# Fitting a nanobody to a STAS domain

How can a binder cover a greasy patch of protein while satisfying the charged groups around it? That is the problem posed by this STAS domain-containing protein from Nonomuraea, whose largely helical site mixes leucines and valines with arginines and other polar residues. Every structure here is computed, and every verdict on binding comes from a prediction of the interface, with nothing measured.

Target sequence: MLRVTVRRDRSAVVVALKGELDLHTQPLAEDAFAQVLTETAPHPSGVIADLSELTFCDSTGLSALISARHRLAADGRPLVLAGVHDRVTQVLSLTGLDRVFGCYATVAEAASALDQDG

Starting nanobody (VHH): QVQLAESGGGLVQPGGSLRLSCSASGGTFGLIAMGWYRQAPGKQRELVASILIFIDGFTNYADSVKGRFTISRDNVEKRVYLEMNNLKPEDTAVYYCNALDMSNTYWGQGTQVTVSS

Here is the predicted structure of the unmutated complex.
Amino acid sequence: MLRVTVRRDRSAVVVALKGELDLHTQPLAEDAFAQVLTETAPHPSGVIADLSELTFCDSTGLSALISARHRLAADGRPLVLAGVHDRVTQVLSLTGLDRVFGCYATVAEAASALDQDG
Amino acid sequence: QVQLAESGGGLVQPGGSLRLSCSASGGTFGLIAMGWYRQAPGKQRELVASILIFIDGFTNYADSVKGRFTISRDNVEKRVYLEMNNLKPEDTAVYYCNALDMSNTYWGQGTQVTVSS
Repeated sequence: MLRVTVRRDRSAVVVALKGELDLHTQPLAEDAFAQVLTETAPHPSGVIADLSELTFCDSTGLSALISARHRLAADGRPLVLAGVHDRVTQVLSLTGLDRVFGCYATVAEAASALDQDG
Repeated sequence: QVQLAESGGGLVQPGGSLRLSCSASGGTFGLIAMGWYRQAPGKQRELVASILIFIDGFTNYADSVKGRFTISRDNVEKRVYLEMNNLKPEDTAVYYCNALDMSNTYWGQGTQVTVSS
């Protein structure tokens, strides 16, 4: 099961992913990121995927995050990751994906970084 | 439950080339990445190159090998290759294939590469 929430934190939009991100649940994440792309104003400085309550992620889940990053970048908005922990942290590091996304310990740190880019 | 088999190491003169191969077997469905690390005597094991298995276009290289080494994969056979060109004595090491999924990191037995006149 995956629960997805979307909220604004200062100039950034936070997409929180709670539970398992896999083949069965990826449409929920994709829909949330698509919703961010359709919001009119104010234009966010970036999007934060909050992974702090993510308990499982497989290659389908990683593919969904990579796809979201691509679409957001085409719209001029960075996608960063916050709250990465445990095995997910290790996987991102070993694959080099931590350099692809930008990774932060907390949503607050990610939001601050995106504000300074504004 | 993933098993890795490396091949292609050997002795080569400076400026020479080698091609390493690694095949993965067993429970490979969930693999995210494969790659190569190396370890010279008295040194820490270090990344050489890695490639994502589930999506194209994502490779990663150590700065010391950029422009000389190329990692590639065979989408059909769960196999990766490391083309090593313009080899230097400092490339001498045991080269280990590695692979990972969301649960585990797997290592091969290692293959010796020696670059010497």

Numbering is sequential along each chain and follows no antibody scheme. Mutations are always in the nanobody, and each design is made from and compared with the parent sequence, the best one so far.

At the outset, the nanobody's CDR2 loop lays hydrophobic side chains against target residues including Leu62, Ile66 and Leu97. CDR3 covers target Val91 and Leu94 and hydrogen-bonds to target Arg87.

## CDR3 and CDR2 across the site

With aspartate in place of Ser103 and tyrosine in place of Thr105, both in CDR3, would the nanobody hold the target more firmly? No, less firmly, the prediction says. Position 103 only grazes target Arg87 either way, while Tyr105 trades threonine's hydrogen bond to that arginine for packing on target Leu94. The lost bond may be the cost, though the mutations are not separated.

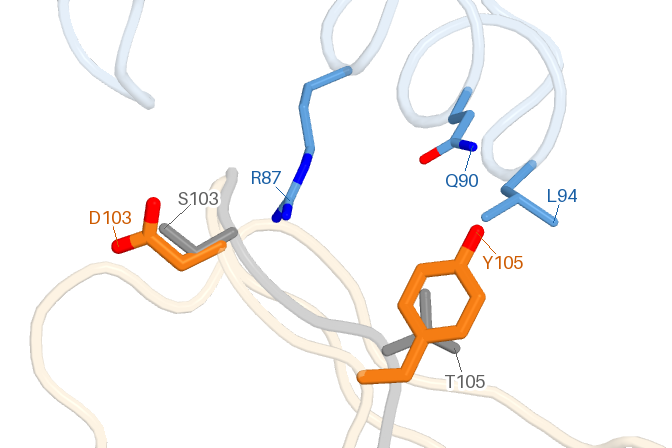
Tyrosine in place of Thr105 and aspartate in place of Ser103 near target Arg87, Gln90 and Leu94, with old side chains gray, new ones orange and target residues blue. Dashes in these pictures mark polar contacts in a single prediction; the description keeps to bonds found in a majority of the models.

How does threonine in place of Ser103 change engagement with the target? Predicted engagement stays about the same, so the parent sequence stands. Both small alcohols merely brush target Arg87, leaving the extra methyl group little to do.

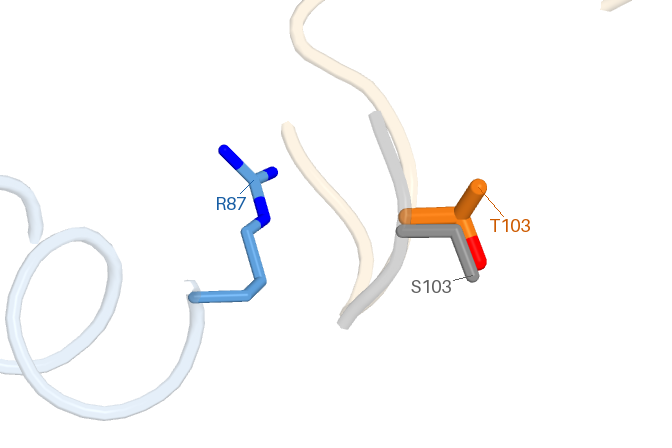
Threonine in place of Ser103, beside target Arg87.

Does histidine in place of Phe54, in CDR2, enhance binding? No, it reduces predicted binding. Phenylalanine lies across target Ser59, Leu62, Ser63 and Ile66, whereas histidine hardly reaches Ser59. The nanobody's Leu52 and Ile55 also lose their packing, despite gains elsewhere around target Leu94 and Thr95. A polar ring seems ill suited to this oily surface.

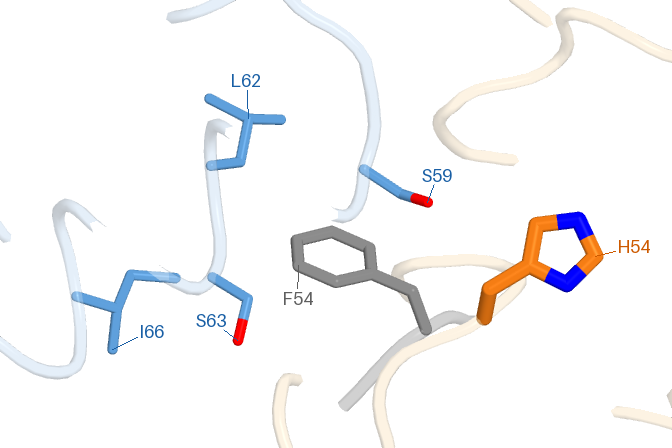
Histidine in place of Phe54, with target Ser59, Leu62, Ser63 and Ile66.

Take isoleucine in place of both Ser50 and Leu100, threonine in place of Ser103 and aspartate in place of Thr105: is binding stronger or weaker? Stronger, by prediction, and this design becomes the parent sequence. In CDR2, Ile50 packs on target Leu94, which serine only skimmed. In CDR3, Ile100 keeps just target Val91, Thr103 stays peripheral, and Asp105 turns a hydrogen bond with target Arg87 into a salt bridge. Framework Asn60 also gains a bond to the backbone of target Leu94. Charge pairing and new packing plausibly help, but no single mutation can claim the gain.

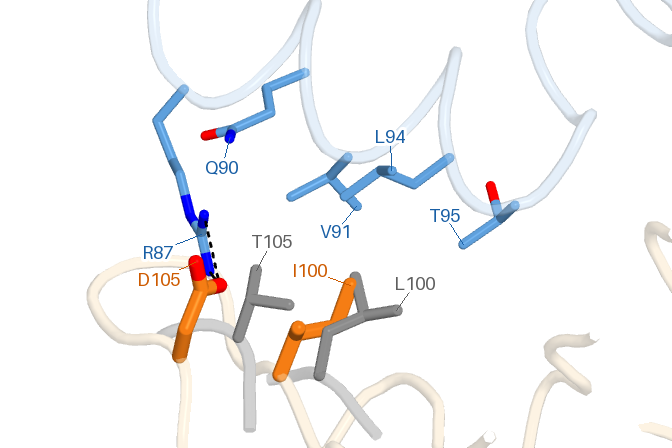
Isoleucine in place of Leu100 and aspartate in place of Thr105, with target Arg87, Val91, Leu94 and Thr95.

Would asparagine in place of Asp101, in CDR3, give a firmer hold? No, the modelled hold is about as firm as before, and aspartate stays. This residue bonds to target Arg87 through its backbone, which probably explains why the charge is dispensable.

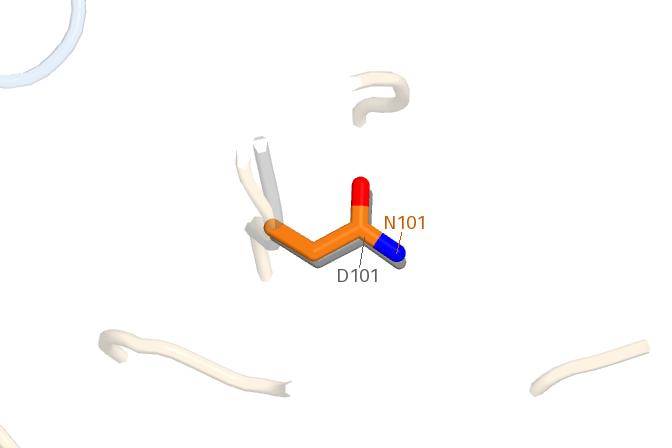
Asparagine in place of Asp101, with no target residue near enough to draw.

What happens to engagement with aspartate in place of Gly30, serine in place of Ile50, leucine in place of Phe54 and arginine in place of Thr103? It is predicted to weaken. Ser50 exchanges packing on target Leu94 for a bond to its backbone, and Leu54 keeps target Ser59 and Leu62 but gives up Ser63 and Ile66. Asp30, in CDR1, and Arg103 scarcely meet the target. Thinner hydrophobic cover is one possible cause.

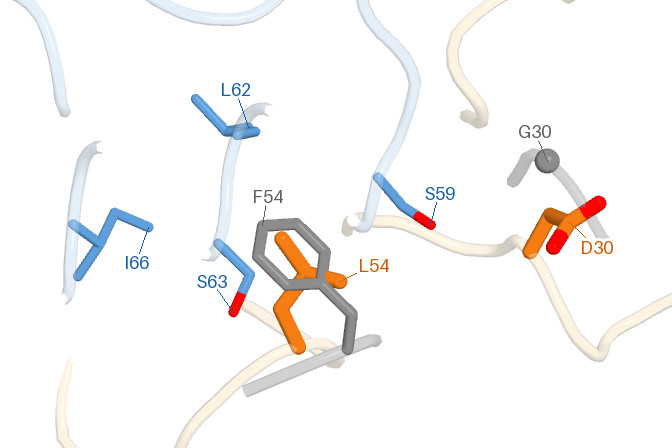
Leucine in place of Phe54 and aspartate in place of Gly30, with target Ser59, Leu62, Ser63 and Ile66.

## CDR2 and its neighbors on the hydrophobic face

Does a design with isoleucine in place of Phe54 and leucine in place of Phe58 enhance binding? Yes, predicted binding improves, and both mutations enter the parent sequence. Ile54 packs only on target Leu62. Leu58 keeps target Leu97 and Val100 while exchanging Ile66 for Gly96. Position 54 now touches less of the target, so the advantage may lie in how compact aliphatic side chains let the loop settle.

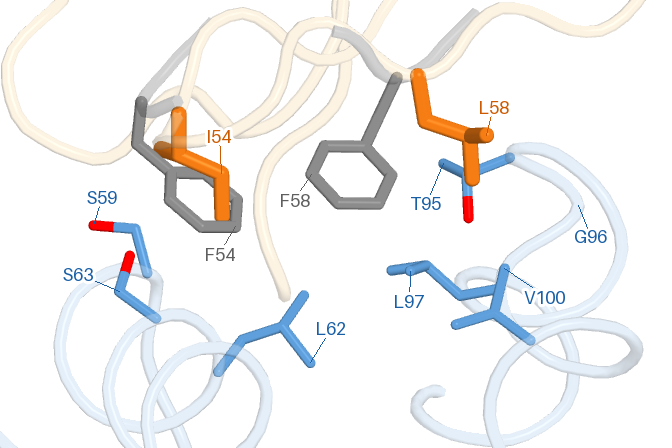
Leucine in place of Phe58 and isoleucine in place of Phe54, with target Leu62, Gly96, Leu97 and Val100.

Is binding stronger or weaker with serine in place of Leu31, leucine in place of Ile50, tyrosine in place of Asp56 and glutamine in place of Met102? Far weaker, as computed, and the nanobody cannot be placed reliably. In the parent sequence, Asp56 hydrogen-bonds to target His70, and Met102 nestles among target Cys57, Asp58, Val88 and Val91. A polar glutamine might fit that niche poorly, but the blame cannot be assigned.

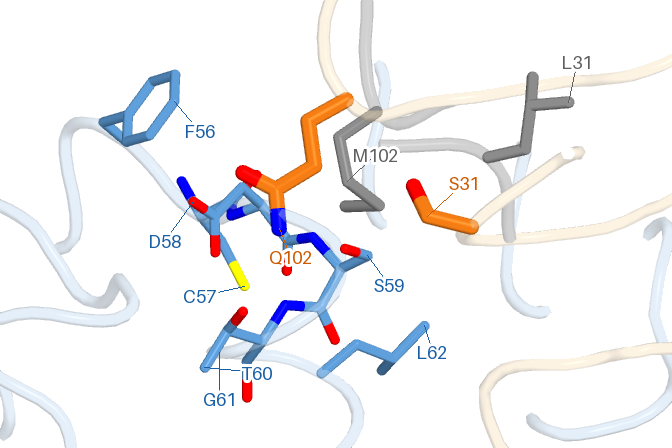
Glutamine in place of Met102 and serine in place of Leu31, laid onto the earlier design's pose near target Cys57, Asp58 and Ser59.

Would isoleucine in place of Leu52 and glutamate in place of Asp56 tighten the hold? No, the predicted hold is much looser. Ile52 still packs on target Thr95 and Leu97, but Glu56 loses the bond to target His70, and the nanobody's Leu58 leaves target Gly96. Since the charge is unchanged, side-chain length or branching may be the trouble.

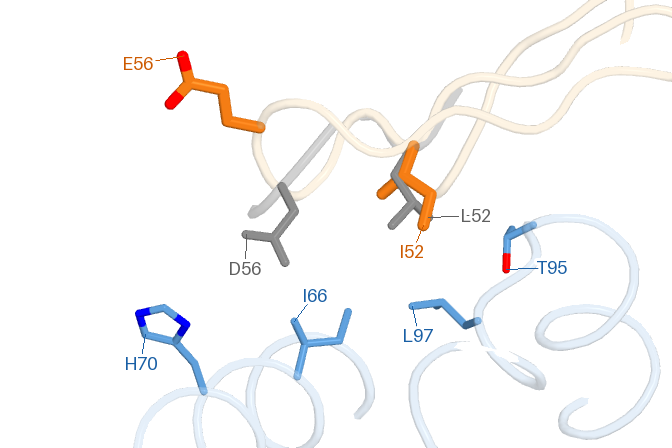
Isoleucine in place of Leu52 and glutamate in place of Asp56, with target Ile66, His70, Thr95 and Leu97.

How does phenylalanine in place of Leu58 affect engagement? It weakens the computed engagement. The restored ring keeps target Leu97 and Val100 and reaches Ile66 instead of Gly96. This lone reversal shows that the predictions prefer leucine here, perhaps because it fits better against the target's surface.

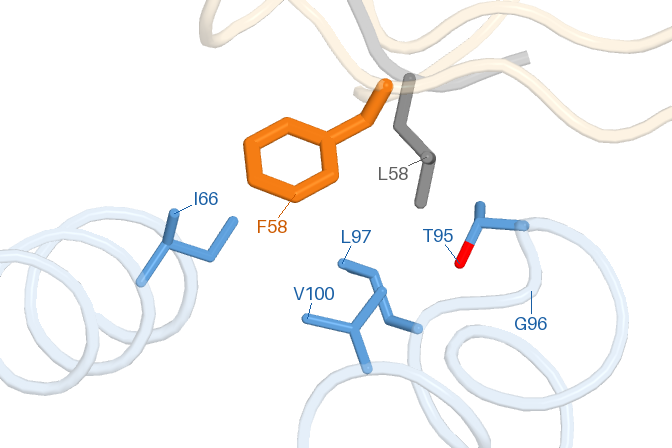
Phenylalanine in place of Leu58, with target Ile66, Gly96, Leu97 and Val100.

Is binding enhanced by leucine in place of Ala33, lysine in place of Leu52, methionine in place of Thr59 and leucine in place of Asp101? No, predicted binding drops sharply, and no trustworthy pose emerges. Lysine brings a charge to a position that packed on target Thr95 and Leu97, and the nanobody's positions 33 and 59, both at the fringe of Thr95, grow bulkier. Any of the mutations could be responsible.

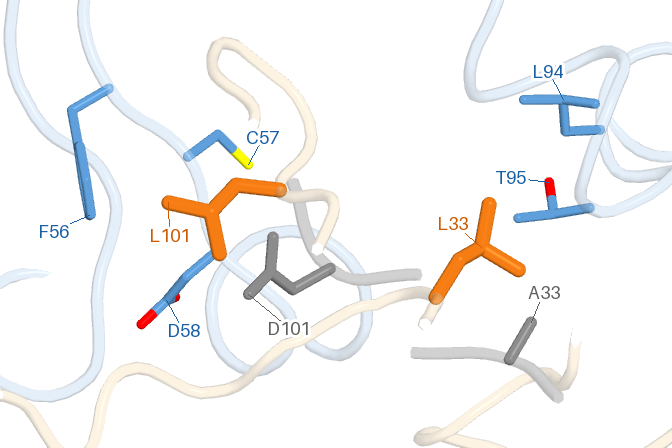
Leucine in place of both Asp101 and Ala33, with target Phe56, Cys57, Asp58, Leu94 and Thr95.

## The three loops around the central helices

With valine in place of Ile32, in CDR1, is binding stronger or weaker? Stronger in the model, and this becomes the parent sequence. Both side chains pack on target Ser59 and Leu62, so the contacts do not explain the gain from removing one carbon.

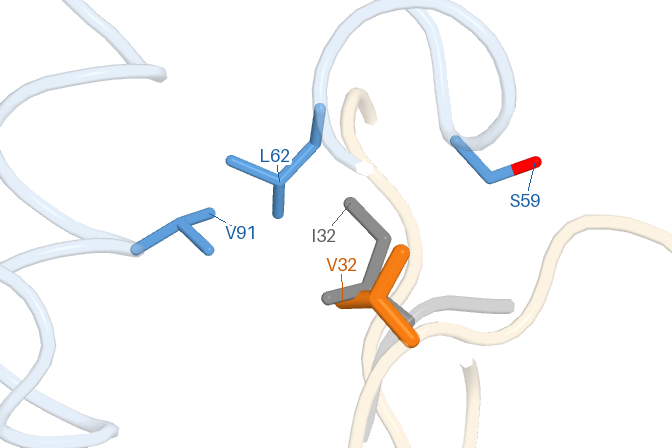
Valine in place of Ile32, with target Ser59, Leu62 and Val91.

Would phenylalanine in place of Ile54 and serine in place of Thr103 make the hold firmer? No, it is expected to be less firm. The ring spreads over target Ser59, Leu62 and Ser63, but the nanobody's Val32 loses target Leu62 and its Asp56 loses target His70. Serine and threonine were interchangeable at 103 earlier, which suggests that the ring is unsettling its neighbors.

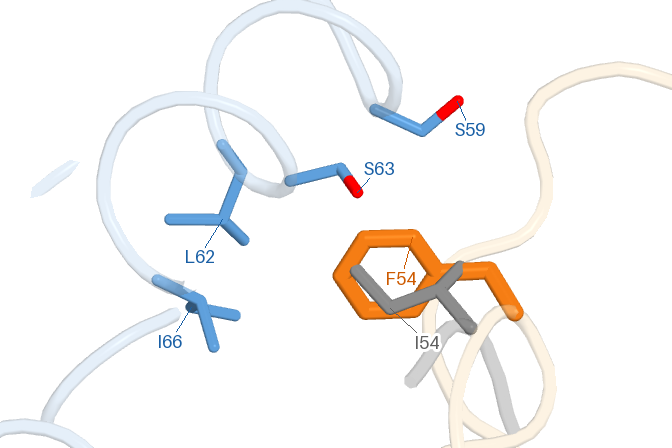
Phenylalanine in place of Ile54, with target Ser59, Leu62, Ser63 and Ile66.

What does glutamine in place of Asp101 do to engagement? It greatly weakens predicted engagement. The backbone bond to target Arg87 survives, yet the nanobody's Ile50 and Asn60 lose their contacts with target Leu94, and its Leu58 leaves target Gly96. Because asparagine was tolerated, length seems to matter more than charge, possibly through the shape of CDR3.

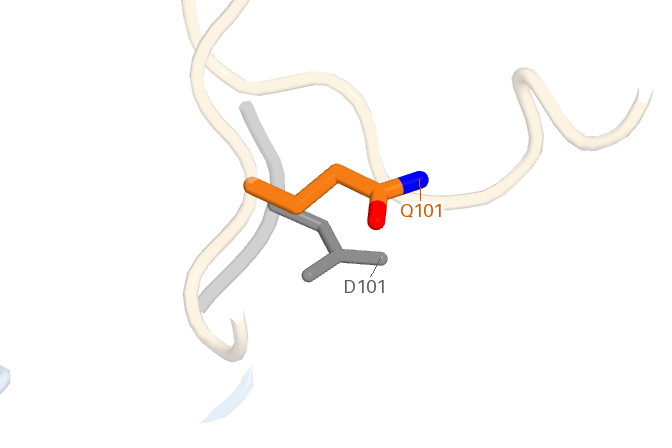
Glutamine in place of Asp101, with no target residue within drawing range.

Does binding improve with phenylalanine in place of both Ile54 and Leu58, proline in place of Ile55 and threonine in place of Asp105? No, computed binding falls steeply. The rings pack broadly, but Pro55 gives up target Ser63 and Ile66, and Thr105 offers target Arg87 a hydrogen bond where there was a salt bridge. Proline may also distort CDR2, though its share of the loss is unknown.

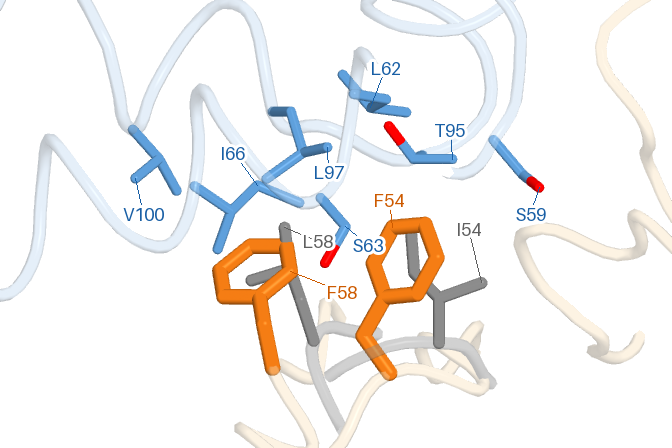
Phenylalanine in place of both Ile54 and Leu58, with target Leu62, Ile66, Leu97 and Val100.

Consider leucine in place of Ile50, valine in place of Ile54, threonine in place of Asp56 and arginine in place of Thr103: stronger binding or weaker? Much weaker, the prediction says. Leu50 retains target Leu94 and Arg103 finds target Phe56, but Val54 no longer packs on target Leu62 and Thr56 makes no bond to target His70. Both of these CDR2 replacements may lack the reach or chemistry their partners need.

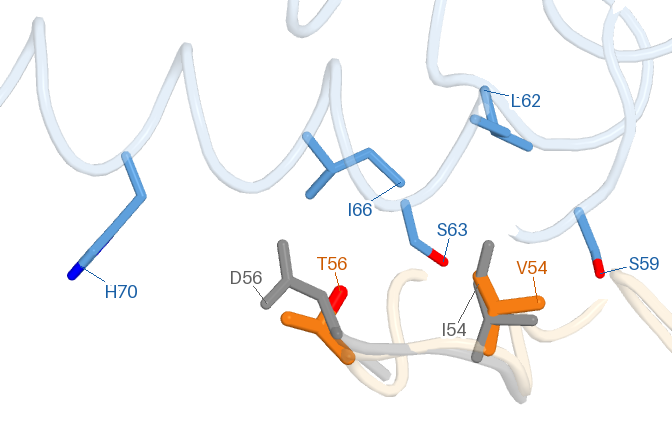
Valine in place of Ile54 and threonine in place of Asp56, with target Leu62, Ile66 and His70.

Would the nanobody grip more firmly with glutamate in place of Gly30, valine in place of Ala33, leucine in place of Ile54 and glycine in place of Asn104? No, far less firmly as modelled, and in a different pose. Leu54 moves from target Leu62 to Thr95, Gly104 loses the backbone bond to target Arg87, and Glu30 and Val33 make only glancing contact. With the whole nanobody repositioned, these contacts say little about individual mutations.

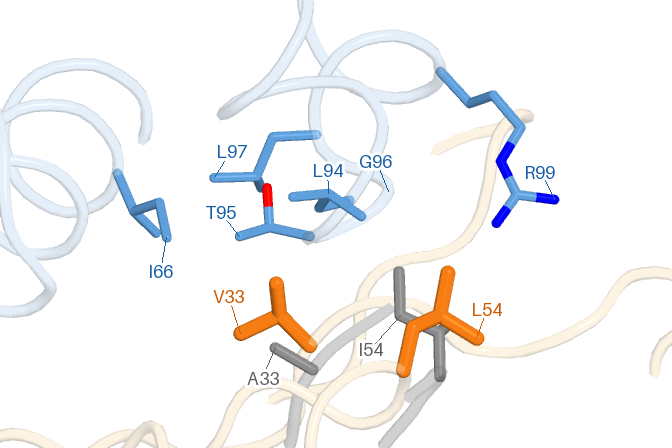
Leucine in place of Ile54 and valine in place of Ala33, with the old binder laid onto the new pose near target Ile66, Thr95 and Leu97.

How is engagement changed by threonine in place of Phe29, tyrosine in place of both Asp56 and Met102, and glutamate in place of Asp105? Predicted engagement is far weaker, with no dependable pose to inspect. The design alters the partners of target His70 and Arg87 and puts a rigid ring where flexible methionine sat by target Val88 and Val91. Crowding is plausible but unproven.

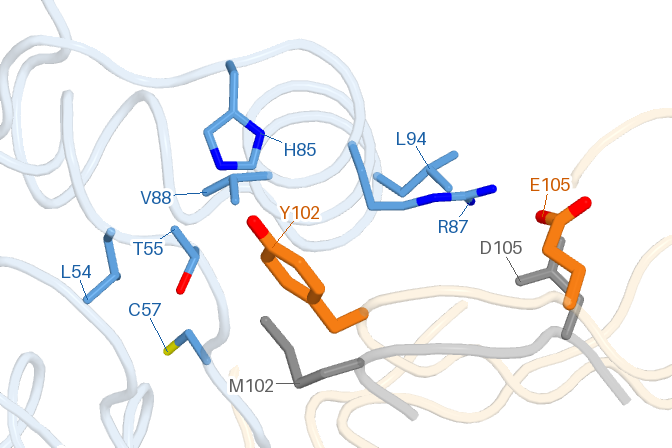
Tyrosine in place of Met102 and glutamate in place of Asp105, with target Cys57, Arg87 and Val88.

Does phenylalanine in place of Leu52 enhance binding? No, it reduces predicted binding severely. The ring still packs on target Thr95 and Leu97, but the nanobody's Ile50, Asp56 and Leu58 lose target Leu94, His70 and Gly96, respectively. New contacts form around target Leu94 and Thr95, yet the extra bulk appears to push CDR2 out of register.

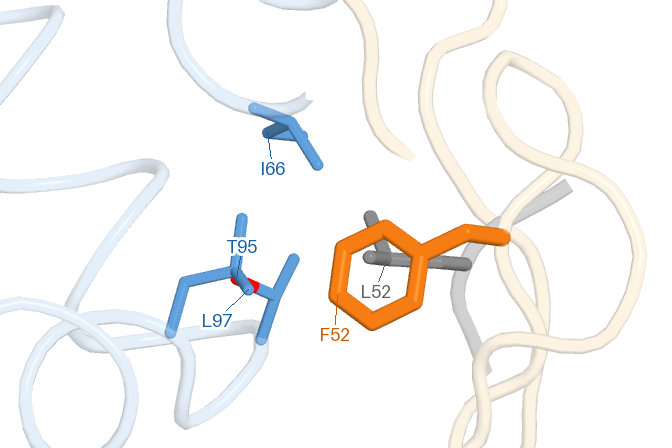
Phenylalanine in place of Leu52, with target Ile66, Thr95 and Leu97.

## What this target asks of a binder

The best design is the one that introduced valine in place of Ile32. It also carries Ile50, Ile54, Leu58, Ile100, Thr103 and Asp105, and it is predicted to bind far better than the starting nanobody, with a confidently modelled interface.

Final sequence: QVQLAESGGGLVQPGGSLRLSCSASGGTFGLVAMGWYRQAPGKQRELVAIILIIIDGLTNYADSVKGRFTISRDNVEKRVYLEMNNLKPEDTAVYYCNAIDMTNDYWGQGTQVTVSS

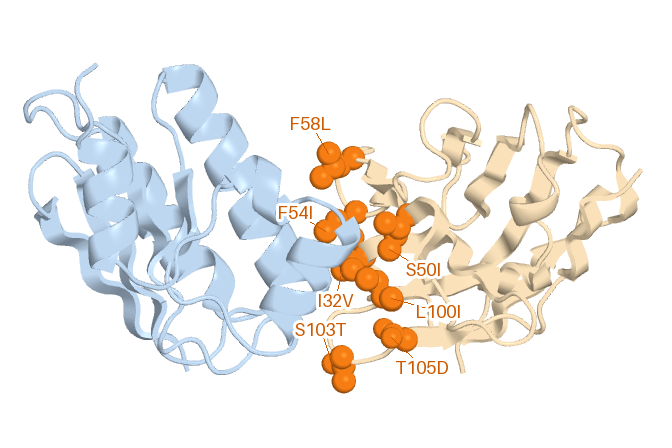
The whole final complex, with the target pale blue, the binder pale orange and side chains that differ from the start as orange spheres.

The predictions favor closely fitted aliphatic side chains over the hydrophobic face. Val32 and Ile54 cover target Leu62, Ile55 meets target Ile66, and Ile50 rests on target Leu94. Leu52 and Leu58 share target Leu97, while Ile100 and Met102 share target Val91.

At the rim, they favor short polar partners: Asp56 for target His70, Asn60 for target Arg99 and the Leu94 backbone, and Asp105 for target Arg87, which the backbones of residues 101 and 104 also engage. Several of these preferences rest on grouped mutations and are less certain. Position 101 accepts aspartate or asparagine, and 103 accepts serine or threonine.

The predictions argue against aromatic rings at 52 and 58, and probably at 54, against histidine at 54 in particular, and against the longer glutamine at 101. On this target, a larger side chain is worth having only if its neighbors keep their own contacts.